Side-chain requirements of an antibody Fv directed at a Nocardia alpha/beta hydrolase

The target was an alpha/beta hydrolase from Nocardia cyriacigeorgica, or possibly one domain of it: MYFEEFDSPGALSLETAEALHDVAGRYSSTLVITANAHSVHAPLLPLCWEDLGITAGTTVTVTADSGHHPPDIEDRHALGDFVSRFRELTGPSAR

The starting binder was an antibody Fv: VH: EVQLVESGGGLVQPGGSLRLSCAASGFTSSIYLMHWVRQAPGKGLEWVASIFSRNGRTSYADSVKGRFTISADTSKNTAYLQMNSLRAEDTAVYYCARDRIYVESPGGLYLELIIIYWGQGTLVTVSS VL: DIQMTQSPSSLSASVGDRVTITCRASQSVGNSLAWYQQKPGKAPKLLIYSASSLQSGVPSRFSGSRSGTDFTLTISSLQPEDFATYYCQQYYYPPRTFGQGTKVEIK

This is the structural model for those sequences.
Amino acid sequence: MYFEEFDSPGALSLETAEALHDVAGRYSSTLVITANAHSVHAPLLPLCWEDLGITAGTTVTVTADSGHHPPDIEDRHALGDFVSRFRELTGPSAR
Amino acid sequence: EVQLVESGGGLVQPGGSLRLSCAASGFTSSIYLMHWVRQAPGKGLEWVASIFSRNGRTSYADSVKGRFTISADTSKNTAYLQMNSLRAEDTAVYYCARDRIYVESPGGLYLELIIIYWGQGTLVTVSS
Amino acid sequence: DIQMTQSPSSLSASVGDRVTITCRASQSVGNSLAWYQQKPGKAPKLLIYSASSLQSGVPSRFSGSRSGTDFTLTISSLQPEDFATYYCQQYYYPPRTFGQGTKVEIK
């Protein structure tokens, strides 16, 4: 299992949640996102993104586990891709 | 006590239409995901459609896309399945079903969409 | 879509037997796996959620386990009321998909 913890650059939206859902679907890793004491499997973000209450400065934790293309290596790639995309989509240039 | 009750099933000719209803009672959360799940005679369970109460987001199985429409009237605690262009392979018992959304865990609330509530089913027969 | 493959498709067992049903996911679903029981003419009933958590009101002879993408439902001592069809379902990545079912017959 791998994880990153970071402060979100900004709020989620339905459009952002759908993009992150698509990133999660590219890997065999199981991805979980946690904020404000709520945890969600990343593929469910389009349904539940509001429950996370993410705004600028919110502490977000993302975990990756059980990836097997190949084991351990895939989880790090999935996590990195997901977090990088998250920051891109919620950053200042994403107005 | 929570309850889901389906209605609107019956016999219809191919190409025909039916509208199914699912009346919910006893639920306290305004946030839910409602499903239609069908089961052809002697066959397994097949997910058909879902609607999320908060934003009206819908999804459909490929086998029904363009022919079926799920909708909800939250003021009446009722969901609907409009079925058009019916085919023989749509013959099934149709269940409405609803998730439990929140599961408590040691770190707070874990959002898991687990189908737990089922109605009794309503039979749709598509036959000449 | 994530495919769920159950085995066996059917089995016959005697009252008191230990029964094991397996379900394999085509990719990781984590612990987001449920088991349902369905009796003829009735709606499905949730037995197990989160791979191994027993739903309230379900007898303790039912248990679930996970090893990677392989999931197992076990009935430790089969009872006459356990005659039913059993389904697994993944709920990690949409669309949520059911296994094809395992029919348990008592003989």

Binder residues are marked HC (heavy chain) or LC (light chain), target residues have no prefix, and numbering is sequential along each chain. All structures, and all gains, losses and unchanged outcomes, were computed rather than measured.

The site comprised a strand, H38 to H41, and the surrounding strand, loop and helical surfaces. In the starting model, HC L109 and HC L111 of CDR-H3 paired with the target backbone at A37 and S39, while HC L113 lay against helical L44. CDR-H2 arginines met E18, E50 and D51. In CDR-L3, LC Y92 covered T30, H41 and P43, and LC Y93 reached H21. Each candidate was made from, and compared with, the best design so far, termed the template.

1. The HC L111Y variant was predicted to bind about as well as the template. Leucine had packed against V40 and D51 and formed a backbone hydrogen bond with S39. Tyrosine instead lay against L44 and C48 in a shifted pose, where HC R57 gained a salt bridge to E50 but HC Y110 left V32 and S39. Gains and losses apparently balanced, and the mutation was not retained.

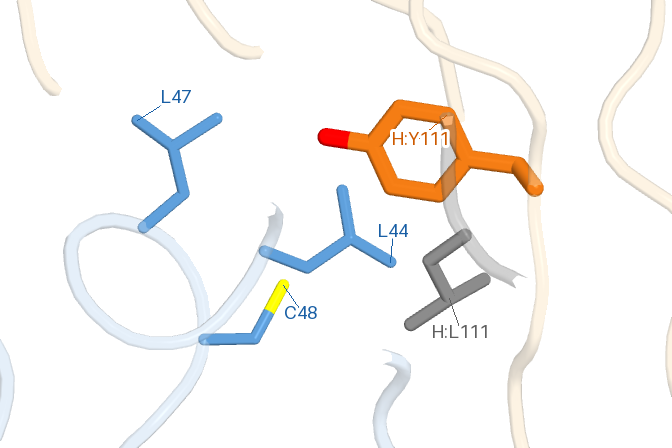
HC L111Y near L44, L47 and C48, with the old binder laid onto the new pose (old side chain gray, new orange, target residues blue). Throughout, dashed lines are the polar contacts of just the one model drawn; the description keeps to bonds found in a majority of the models.

2. HC Y102F with HC Y110L sent predicted binding far below the template's. Within CDR-H3, HC Y102 had made no steady target contact, whereas HC Y110 had rested on V32, S39 and H41 and hydrogen-bonded to H41. The candidate could not be placed reliably. Loss of the contacting ring was a plausible cause, but the mutations were not separated.

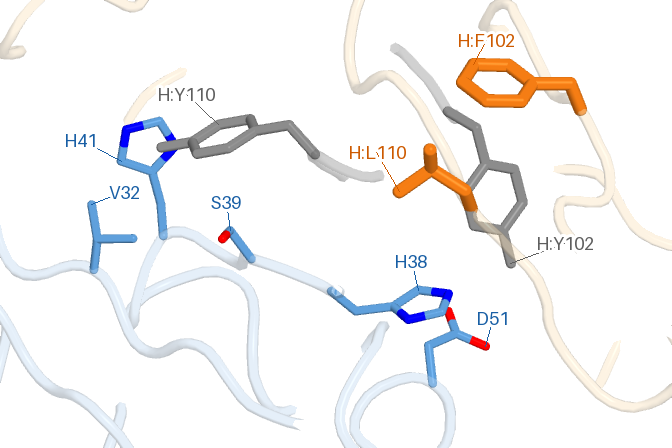
HC Y110L and HC Y102F overlaid on the template's pose, with V32, H38, S39, H41 and D51.

3. HC R54Y was likely a severe setback. This CDR-H2 arginine had formed salt bridges with the helical residues E50 and D51, and no dependable pose emerged for its replacement. A neutral tyrosine cannot supply that charge pairing, which suggested that the acidic patch favored a cation.

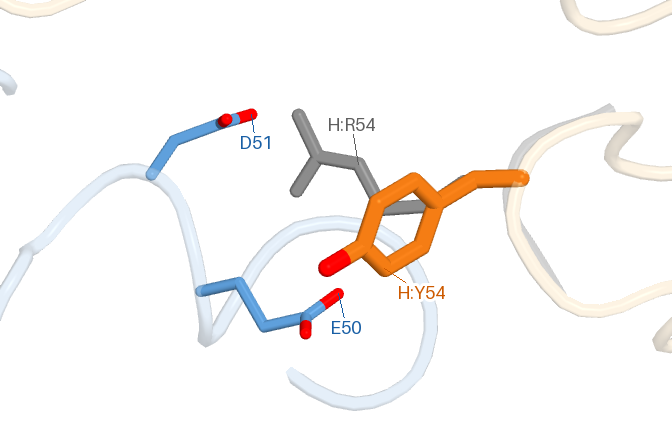
HC R54Y overlaid on the template's pose beside E50 and D51.

4. When HC R57I and LC Y93R were introduced, the computed verdict for binding was impairment. HC R57 had formed a salt bridge with E18, while LC Y93 had hydrogen-bonded to H21 and lain across H21, G25 and P43. The new arrangement was uncertain. Removing the charge from the former or the flat ring from the latter could each have contributed.

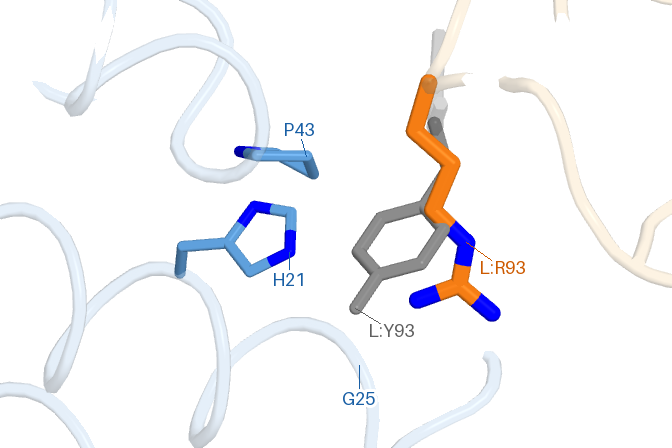
LC Y93R overlaid on the template's pose beside H21, G25 and P43.

5. With HC L113F introduced, predicted affinity for the target rose. Leucine at this CDR-H3 position had reached only L44, whereas phenylalanine spanned L44, L47 and C48, and nearby HC L111 also gained contact with C48. The broader ring appeared to cover this hydrophobic helical patch more fully. The candidate became the template.

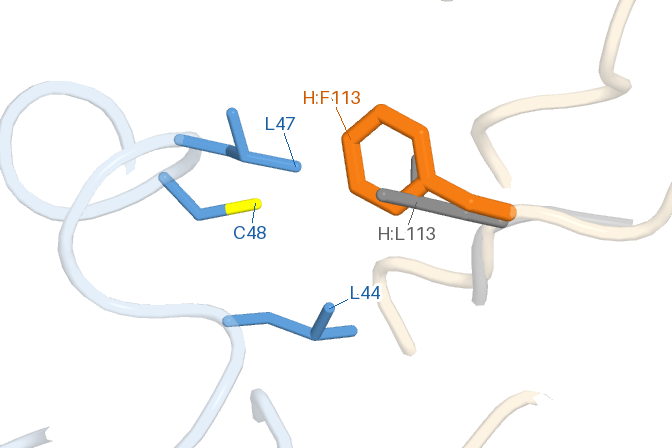
HC L113F with L44, L47 and C48.

6. The HC L109P variant was expected to bind far more weakly than the template. Leucine had packed against H38 while its backbone hydrogen-bonded to A37 and S39. Proline lacks an amide hydrogen and restricts the main chain, so it probably disrupted this strand pairing, although the resulting model was too uncertain to show it.

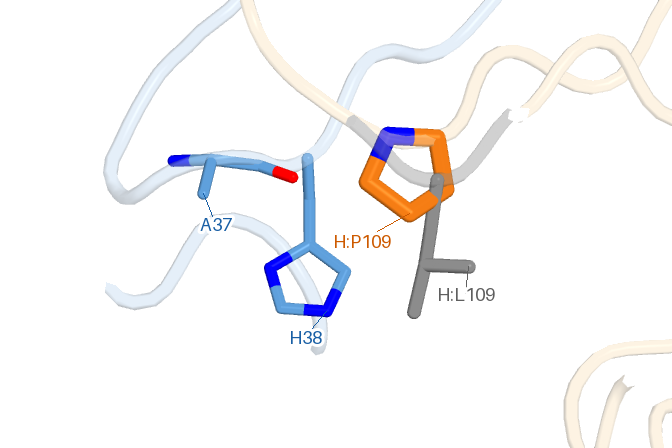
HC L109P with A37 and H38.

7. LC S32H brought predicted binding sharply down from the template's level. This CDR-L1 serine had only grazed H41 in the template, and the histidine candidate had no well-defined binding mode. So slight a contact did not explain the loss, though there may have been too little room for an imidazole ring.

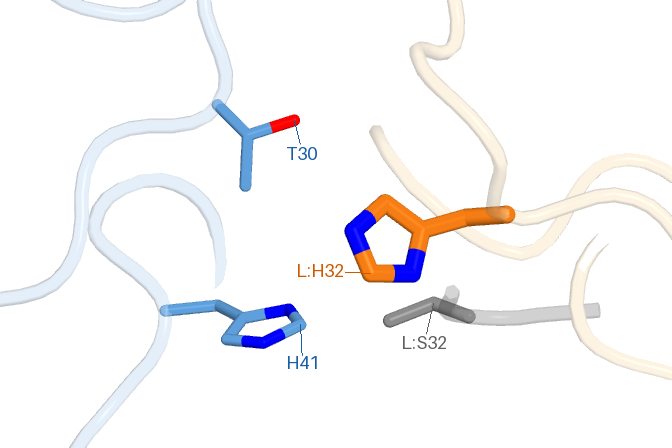
LC S32H with T30 and H41.

8. HC L111W with LC Y93S was likely a setback. Tryptophan preserved the contacts of leucine and added packing and a hydrogen bond to H38. Serine kept P43 but lost the hold of tyrosine on H21 and G25, and elsewhere the salt bridge between HC R54 and E50 disappeared. These losses may have outweighed the gains along the strand, but neither mutation was tested alone.

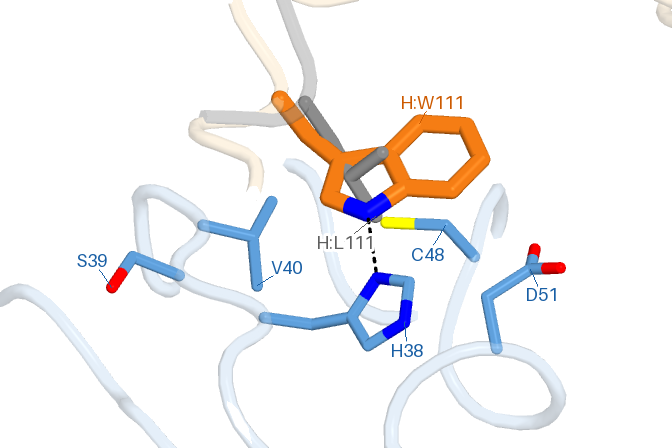
HC L111W with H38, S39, V40, C48 and D51.

9. For HC E112K, the computed verdict on binding was severe impairment. The CDR-H3 glutamate had merely brushed H41, and the lysine candidate could not be positioned with confidence. Direct contacts did not account for the result; charge reversal might have disturbed the loop's conformation or its local electrostatics.

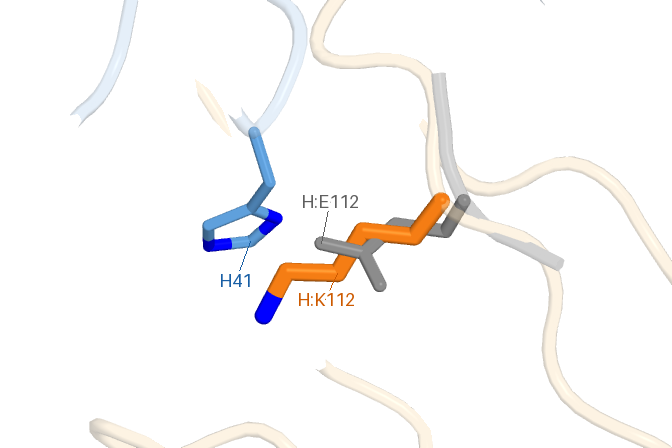
HC E112K beside H41.

10. With HC L111F and HC F113W introduced, modelled affinity fell steeply. HC L111 had contacted V40, C48 and D51, and HC F113 had covered L44, L47 and C48. No trustworthy complex was obtained. Enlarging side chains that converged on C48 may have crowded the interface, although either mutation alone might have been responsible.

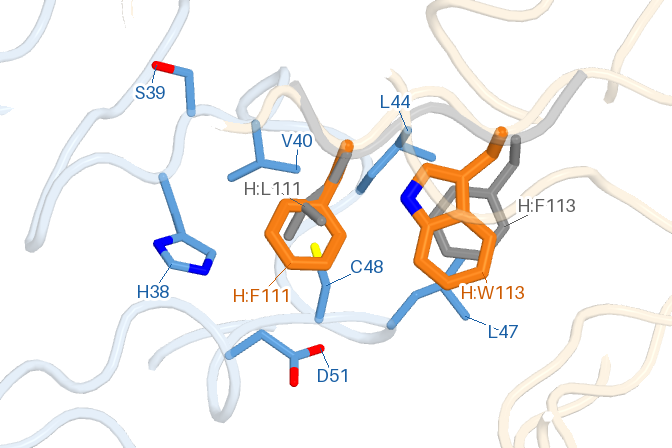
HC L111F and HC F113W with V40, L44, L47, C48 and D51 among the surrounding residues.

11. The HC L111R variant was predicted to bind much more weakly than the template. Although leucine had touched acidic D51, it had also packed against V40 and C48, and arginine yielded no credible pose. The cost of burying a charge against these nonpolar residues presumably exceeded any attraction to D51.

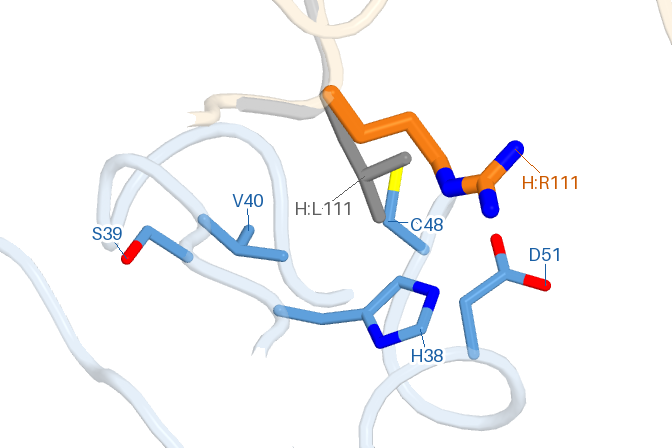
HC L111R with H38, S39, V40, C48 and D51.

12. HC Y110G took computed binding down relative to the template. Tyrosine had lain over V32, S39 and H41, whereas glycine retained only a faint contact with S39. This single mutation pointed to the value of a side chain covering the strands, though the flexibility of glycine may also have loosened the loop.

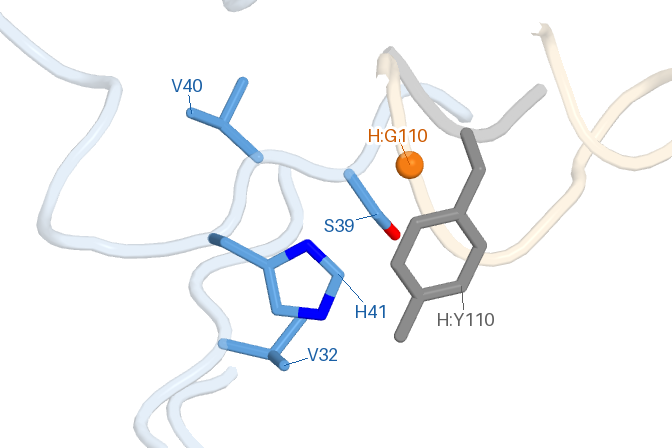
HC Y110G with V32, S39, V40 and H41.

13. HC L109E with LC Y93T was likely a major setback. The original residues had packed against H38 and against H21, G25 and P43, respectively, and the candidate's placement was unresolved. Glutamate put a charge where a nonpolar contact had been, and threonine lacked the reach of tyrosine; either could have mattered.

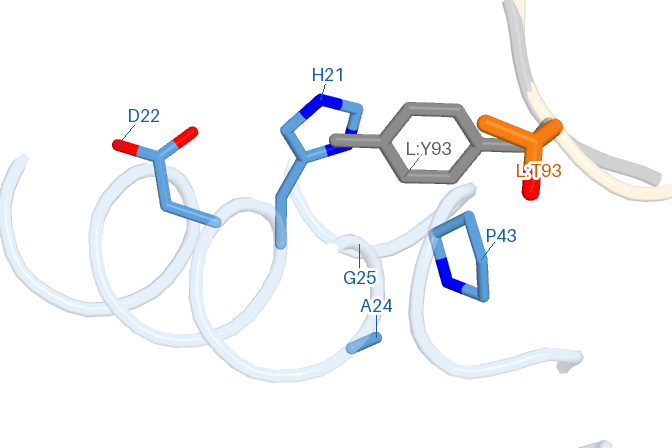
LC Y93T overlaid on the template's pose near H21, D22, A24, G25 and P43.

14. When HC L111P and HC I114Y were introduced, the predicted verdict for binding was severe impairment. HC L111 had hydrogen-bonded to the S39 backbone, whereas HC I114, also in CDR-H3, had no persistent target contact. No reliable pose resulted. Proline plausibly broke the strand pairing, but an effect of the added tyrosine could not be excluded.

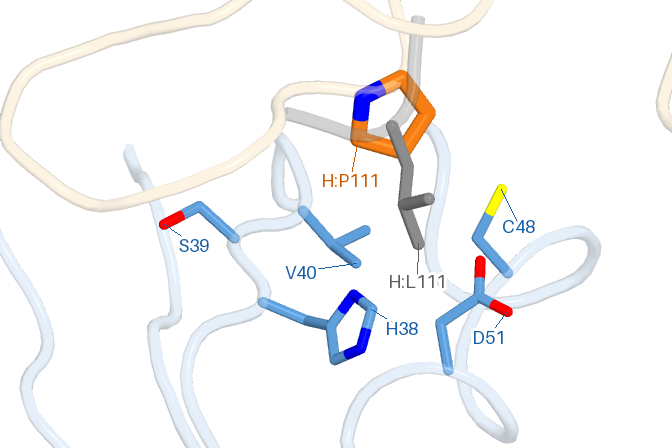
HC L111P with H38, S39, V40, C48 and D51.

15. With HC Y110F and HC L111Y introduced, predicted affinity rose greatly. HC F110 kept the packing on V32, S39 and H41 without a hydroxyl. HC Y111 retained the S39 backbone bond and the contacts with V40, C48 and D51 while extending to H38, and LC P94 gained contact with L44. HC L111Y alone had been neutral in the first candidate, so any benefit from its wider coverage may have depended on HC F110, HC F113 or both. Neither mutation could be credited separately, and both entered the template.

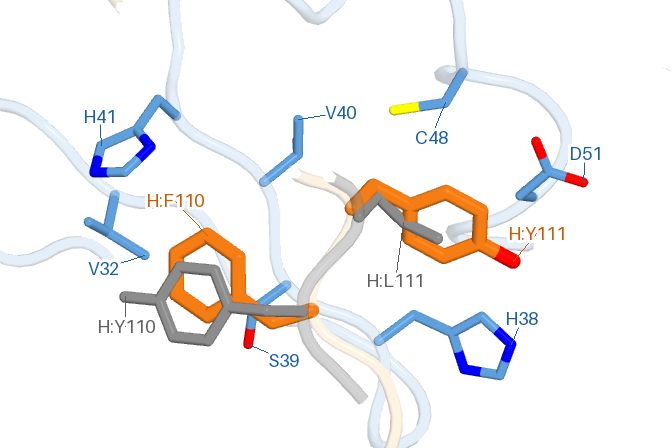
HC Y110F and HC L111Y with V32, H38 to H41, C48 and D51.

16. The HC L109S variant was expected to bind more weakly than the template. Serine preserved the backbone hydrogen bonds to A37 and S39 but lost the packing against H38. The leucine side chain therefore seemed to contribute something beyond main-chain pairing.

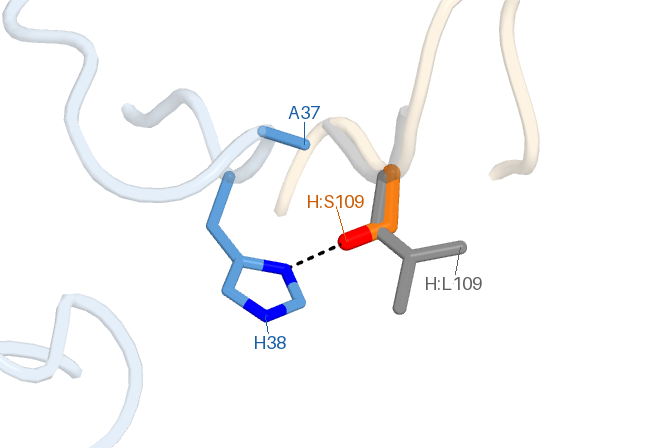
HC L109S with A37 and H38.

17. LC P94A left modelled binding far below the template's. This CDR-L3 proline had rested against H21 and L44, whereas alanine made no lasting contact. The pose shifted, and despite some new contacts, HC R54 lost its salt bridge to E50 and HC Y111 withdrew from H38 and V40. Proline probably helped to orient the whole Fv through both packing and loop rigidity.

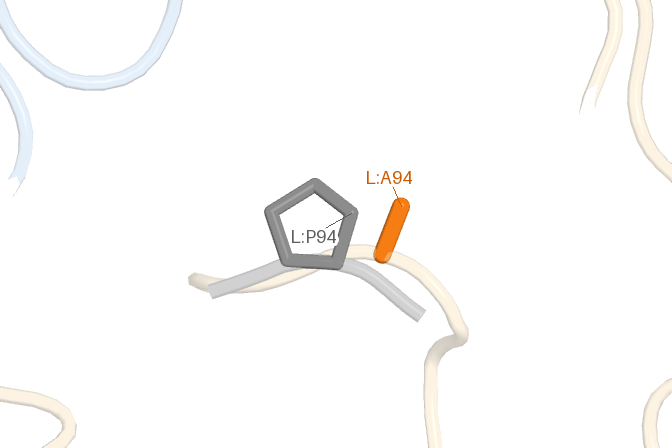
LC P94A with the old binder laid onto the new pose and no target residue near enough to be drawn.

The best design was candidate 15, which carried HC Y110F, HC L111Y and HC L113F. Its interface was modelled with confidence, and it was predicted to bind far better than the starting Fv.

Its sequence was: VH: EVQLVESGGGLVQPGGSLRLSCAASGFTSSIYLMHWVRQAPGKGLEWVASIFSRNGRTSYADSVKGRFTISADTSKNTAYLQMNSLRAEDTAVYYCARDRIYVESPGGLFYEFIIIYWGQGTLVTVSS VL: DIQMTQSPSSLSASVGDRVTITCRASQSVGNSLAWYQQKPGKAPKLLIYSASSLQSGVPSRFSGSRSGTDFTLTISSLQPEDFATYYCQQYYYPPRTFGQGTKVEIK

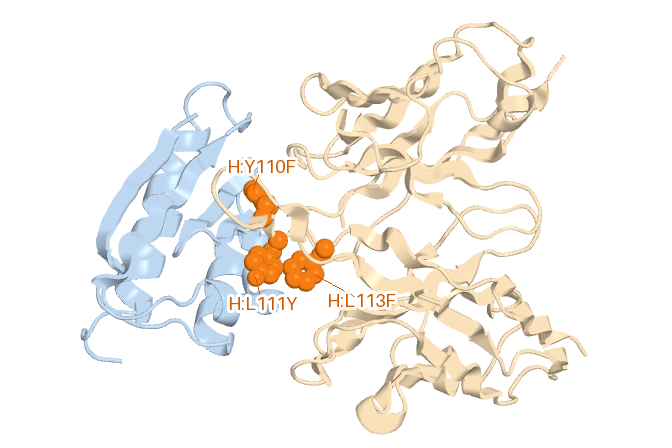
The final complex, with the target pale blue, the binder pale orange and side chains differing from the start as orange spheres.

Overall, the predictions favored a CDR-H3 that paired with the backbone of A37 and S39 and covered the adjacent surface with leucine and aromatic rings. HC L109 lay on H38, HC F110 on V32 and H41, HC Y111 across H38, V40, C48 and D51, and HC F113 on L44, L47 and C48. Around this core they favored arginine at HC 54 for E50 and D51, and proline at LC 94 against H21 and L44. HC R57 opposite E18 and LC Y93 against H21 were supported only by paired mutations, and the contacts of LC Y92 went untested. The predictions argued against proline in the pairing segment, small side chains at HC 109 or HC 110, positive charge at HC 111 or HC 112, and histidine at LC 32. Added bulk was not sufficient in itself, since both candidates given a tryptophan, each alongside another mutation, were predicted to bind more weakly.